# Editing a minibinder against a Desulfosarcina protein

The target is a cyclic nucleotide-binding domain-containing protein from Desulfosarcina.

Target sequence: MKEKAEGWEIHITEMDLFTGLDLNVMGEIADNACEEASYPGGTLIFNEGDTATALFILVHGTVELKIGGEKTVYRLNGQSDIFGWSSLVENGTYTATAVAASDIQAIKIDARKMNRVFNGHPAFGLTVYRRLSAVFNKRLSSIYHRFLSV

Starting binder: MTPVEKLREAAELIKQRTEAGYKRANALLKEVKEAGSNDDNPEYVRLMIEVQGGLLRYMMAHL

Modelled complex:
């Protein structure tokens, strides 16, 4: 419990999505929207088609994203890698199945609760969303290269 | 159409989950990026995430 509180703030503030932002707002997000999540290798984190309620930030380990139940379309193994972004879309459903490909540690963020904090801190929220957009732009650009070379 | 209007249309096209819809959504996204878009608009930024994420899924599924 004590380590959770201290480690919680350290993990969140070290993530690219939140680094360098107002620590008071970070504390509010950690207290109201976040929890630590650990999954042993082989764990099914969420299924394609499930109602998307949580965004995840990878702290350690490898996550595989799969479509059609079997096809691995993306493998995430970097600190700060993000999955479950469909939770940010109104009435969103997960567009891939997420499986722990190793033991993982992640920050699980309730998207509705995070957005409620952003409503009270709109400049903070805008910065976080800009960083998310940049993440997806970078991923899209990298897959364009692979898509064209096939 | 404004950049936000283009992104709204692209997001709706992605929801159709058709090849034609994804191709048109991708074209709209390219127009928005070429126009030098204003990313100080929260709706614009949220729509960019939705459209880019949907296109990413489509492209990865077709590798």

All structures and binding effects here are computed predictions, not experimental measurements.

## K33A

K33, in the binder's second helix, hydrogen-bonds to target N137. Could K33A cost the binder some of its predicted grip?

Yes, the grip loosens, and no reliable pose emerges. Alanine cannot make that bond, which may matter in this starting design. The starting binder remains the incumbent, the best design so far.

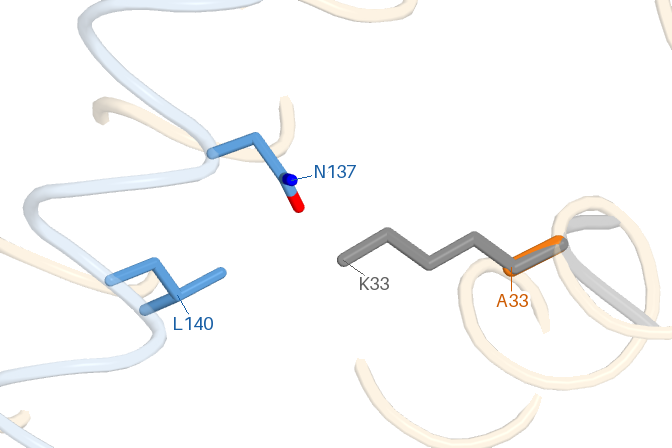
K33A overlaid on the earlier pose near target N137 and L140, with the old side chain gray, the new one orange and target residues blue. These views use one predicted model apiece and draw its polar contacts as dashes; the text goes by what most predictions agree on, which may be fewer bonds.

## I49M, L56I and L63D

In the binder's third helix, I49 rests against target Y129, L132, S133 and F136, and L56 against R139, L140 and I143. The binder's terminal L63 meets target I143, R146 and F147. Do these edits raise predicted affinity?

No, they reduce it sharply, leaving the pose uncertain. Aspartate's charge beside a largely nonpolar patch is one suspect, but the edits cannot be separated.

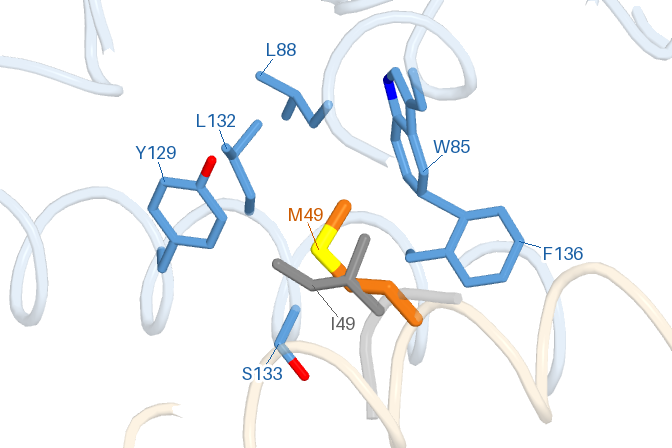
I49M among target W85, L88, Y129, L132 and F136.

## L63K

What's the predicted binding verdict on L63K alone, replacing the leucine beside target I143, R146 and F147?

Unfavorable: much weaker binding, with no dependable pose. Like aspartate, lysine probably suits the nonpolar surface poorly, and target R146 may also repel it.

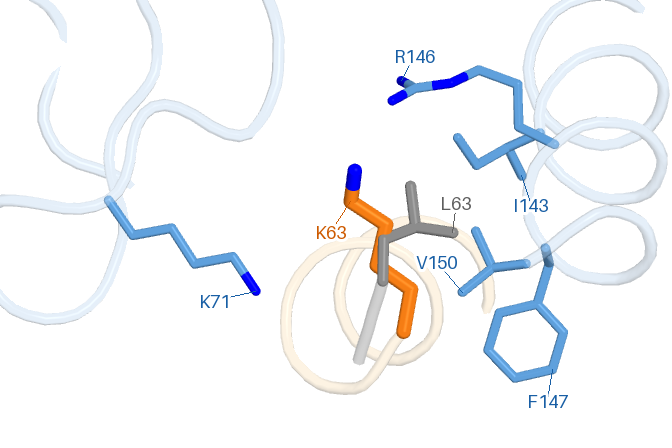
L63K overlaid on the earlier pose near target I143, R146 and F147.

## K33Y, L55V and R57N

Binder K33 bonds to target N137, and in helix 3, L55 grazes target L140. Binder R57 forms a salt bridge with target E48, bonds to the T95 backbone and touches I67. Could these edits loosen the modelled grip?

Yes, it loosens, and the binder's placement becomes unclear. Changing K33 again could contribute, though no single edit can be blamed.

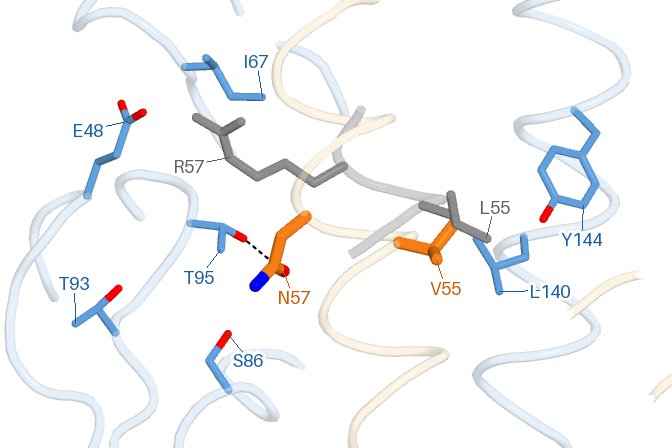
R57N and L55V with target E48, I67, T95 and L140.

## L29I, L56I and R57F

Binder L29, in helix 2, brushes target L140, which L56 also contacts, while R57 pairs with target E48. Does this candidate gain predicted affinity?

No, affinity is essentially unchanged, so the incumbent stays. I29 skims target Y144, I56 adds F136, and F57 nestles among L65, I67, V73, W85 and A96. Nonpolar packing may offset the lost salt bridge.

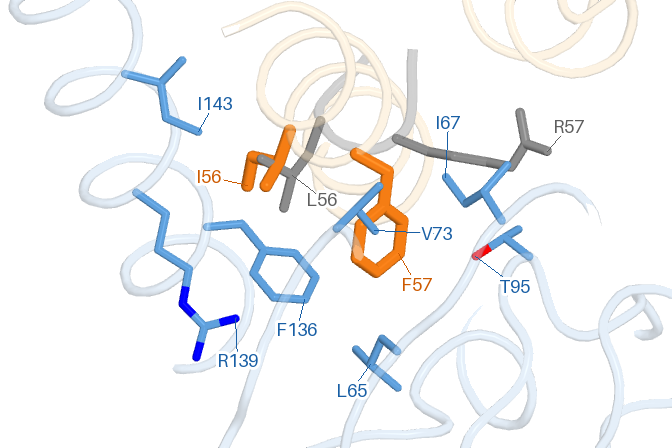
R57F and L56I with target L65, I67, V73, F136 and I143.

## D39E, V45Y and E50Y

The backbone of binder loop residue D39 bonds to target R130. In helix 3, V45 touches target Y129 and R130, and E50 touches V89. What's the computed verdict on this trio?

Favorable: stronger binding in a shifted pose, and all three edits carry forward. Y45 spreads over target L126, Y129, R130 and S133. Y50 lies against S86, V89 and G92 and hydrogen-bonds to T93, while E39 makes only glancing contact. The tyrosines' broad rings plausibly drive the gain, despite the loss of binder K33's bond and D40's salt bridge.

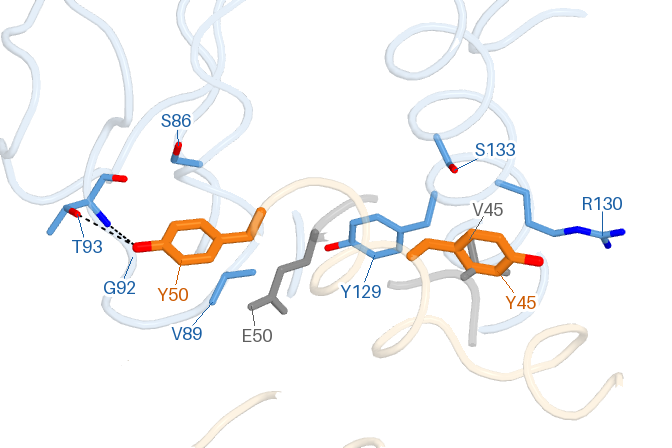
V45Y and E50Y with target V89, T93, Y129 and R130.

## E39D

Binder E39 only brushes target L126 and R130. Could restoring aspartate weaken the predicted grip?

No, the grip stays about as before, and E39 is retained. D39 also grazes R130, and other contacts come and go. This suggests that the tyrosines supplied the preceding gain.

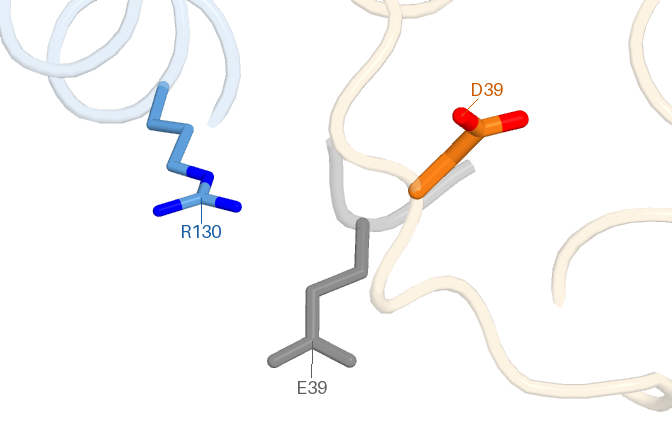
E39D beside target R130.

## Q52F

Binder Q52, midway along helix 3, sits against target F136 and L140. Is Q52F predicted to be a gain-of-affinity substitution?

No, affinity drops steeply and no trustworthy pose is found. Despite the nonpolar neighbors, a rigid ring may fit badly where slender, polar glutamine sits.

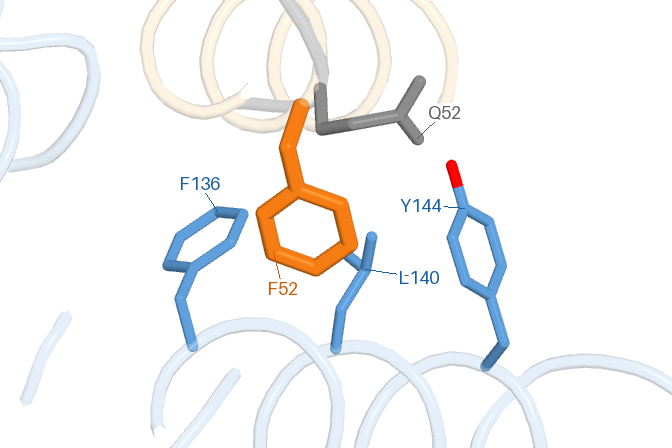
Q52F overlaid on the earlier pose near target F136, L140 and Y144.

## R17E, M48L and L63F

Binder loop residue R17 skims target N91 and T93, M48 in helix 3 touches target S133, and L63 contacts target F147. What's the predicted verdict on changing them together?

Indifferent: no real change, and the incumbent holds. E17 and L48 make slight contact. F63 meets target F147 and L148, and its backbone bonds to K71. Unlike the charged replacements, phenylalanine keeps this end hydrophobic, which probably explains the tolerance.

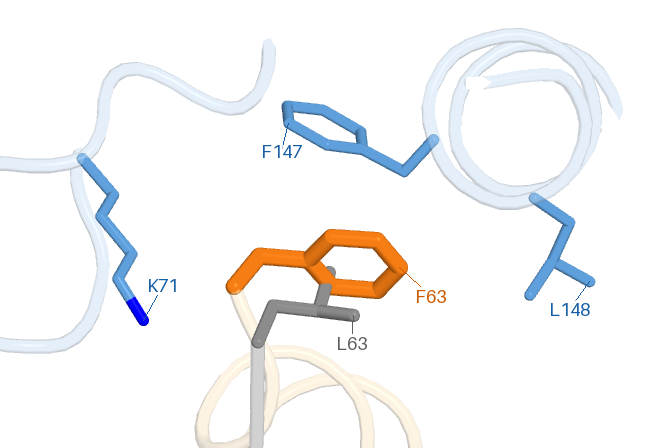
L63F with target K71, F147 and L148.

## R46T, I49V and L55R

Along binder helix 3, R46 lies against target L88 and Y129, I49 against W85, L132, S133 and F136, and L55 grazes Y144. Could these edits cost some predicted grip?

Yes, a great deal, and the pose is unresolved. Shortening residues 46 and 49 may leave gaps, though the added charge at 55 could also contribute.

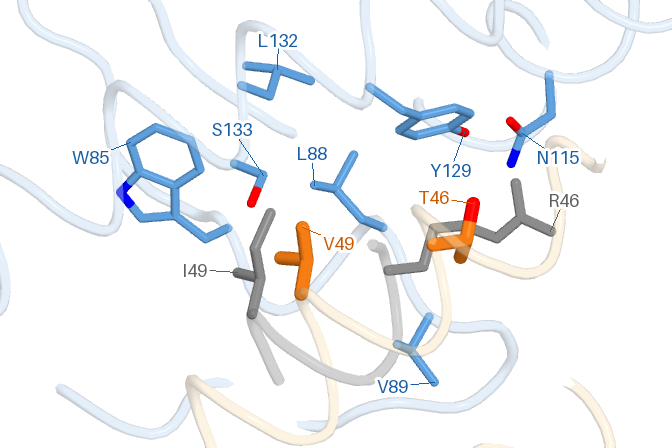
I49V and R46T overlaid on the earlier pose near target W85, L88, Y129 and L132.

## L56Y

Binder L56 contacts target I67, L140, I143 and Y144. Does L56Y increase computed affinity?

Yes, affinity improves, making this candidate the incumbent. Y56 keeps the contacts with target L140, I143 and Y144 and reaches V73, hydrogen-bonding to its backbone. The longer ring probably spans this mostly nonpolar site more fully than leucine or isoleucine.

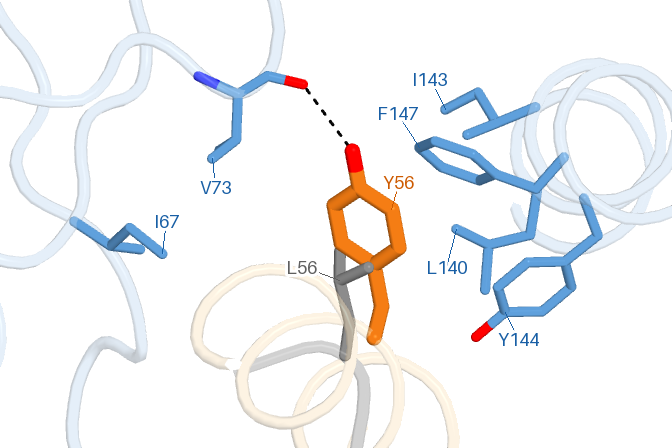
L56Y among target I67, V73, L140, I143 and Y144.

## R57N

Binder R57 forms a salt bridge with target E48 and touches I67 and T95. What's the modelled verdict on R57N by itself?

Favorable: stronger binding, so N57 is adopted. It hydrogen-bonds to target Y74 and T95 and still touches I67. The pose shifts: binder R17 now pairs with E48, K15 bonds to target N91 and K30 to Y144, while Y56 loses V73.

The compact amide may let the binder settle differently. This edit also appeared in a weaker candidate, so its companions or the surrounding sequence evidently matter.

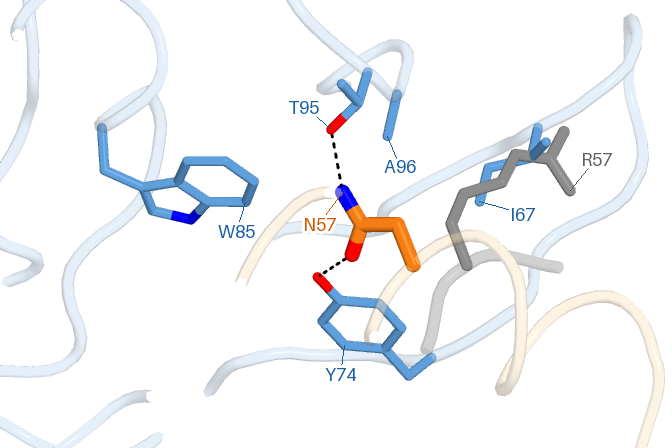
R57N near target I67, Y74 and T95, with the old binder overlaid on the new pose.

## Y45V, R46L and Y50E

Binder Y45 covers target L126, Y129, R130 and S133, R46 bonds to L88 and N115, and Y50 bonds to T93. Could these edits loosen the predicted grip?

Yes, the grip loosens and the edits are dropped. V45 retains only target Y129 and R130, L46 loses the hydrogen bonds, and E50 bonds to S86 instead of T93. This supports the tyrosines' value, although R46L clouds the comparison.

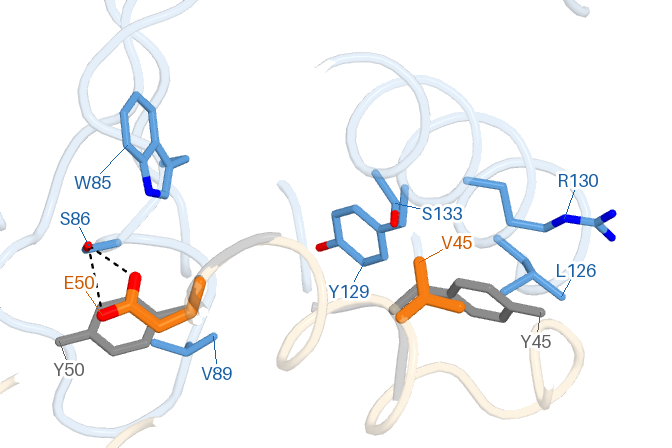
Y50E and Y45V with target S86, V89, Y129 and R130.

## G53A

Binder G53, in helix 3, lightly touches target W85, T95 and F136. Does G53A bring a predicted gain in affinity?

No, it reduces affinity. A53 presses on target F136, while binder K30, N57 and Y58 lose contacts. Alanine usually stabilizes helices, but here even a methyl group may prevent close seating.

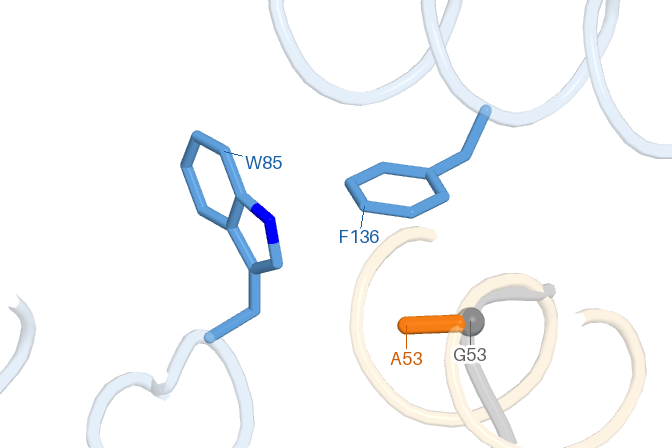
G53A beside target W85 and F136.

## Q52W

Binder Q52 now bonds to the backbone of target S133 and contacts F136, N137 and L140. What's the computed verdict on Q52W?

Unfavorable: far weaker binding. W52 touches the same residues but loses the bond, and binder K30 and K33 lose theirs to target Y144 and N137. As with phenylalanine, ring bulk probably disturbs the fit.

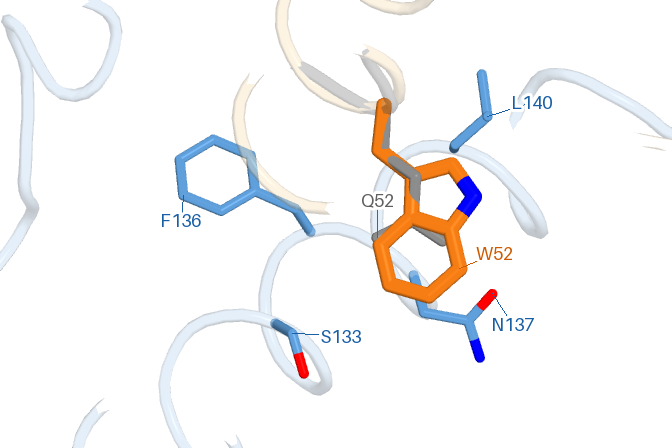
Q52W among target S133, F136, N137 and L140.

## K15R, Y58W and M59L

Binder K15, in helix 1, bonds to the backbone of target N91. In helix 3, Y58 touches target F147, and M59 touches L140, I143, Y144 and F147. Could these edits cost some modelled grip?

No, the grip stays much the same, and the incumbent stands. R15 rests on target N91 and T93, W58 skims I67, and L59 keeps I143 and Y144. The contacts do not explain why these losses are tolerated.

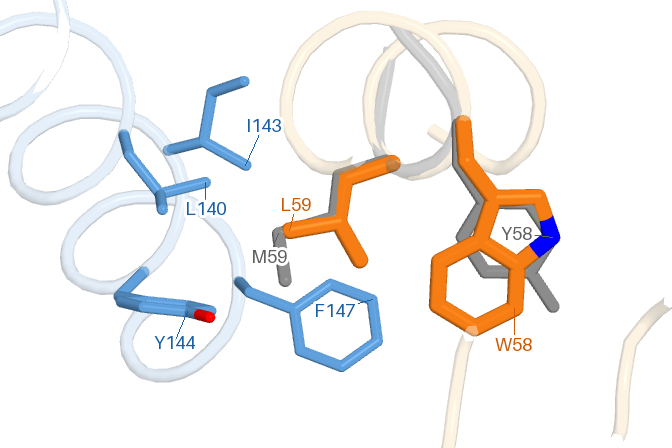
M59L and Y58W with target L140, I143, Y144 and F147.

## What the target wants

The best design carries D39E, V45Y, E50Y, L56Y and R57N, and is predicted to bind far better than the start.

Final binder: MTPVEKLREAAELIKQRTEAGYKRANALLKEVKEAGSNEDNPEYYRLMIYVQGGLYNYMMAHL

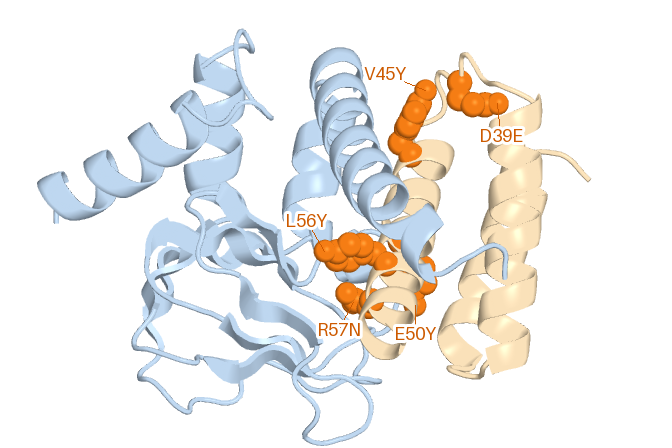
The final complex, with the target pale blue, the binder pale orange and the changed side chains as orange spheres.

The predictions favor an interface carried by binder helix 3, with tyrosines at 45 and 50, tested together, reaching target Y129 and T93. They also favor tyrosine at 56 against target L140 and I143 and, in this setting, asparagine at 57 bonding to Y74 and T95.

Position 52 appears to need a slim polar side chain such as glutamine, 53 glycine, and 63 a hydrophobic group against target F147. Keeping binder K33, R46 and I49 looks prudent, though the evidence for the latter pair comes only from combined edits. Either acidic residue serves at 39. The predictions argue against aromatic rings at 52, added bulk at 53 and charged side chains at 63.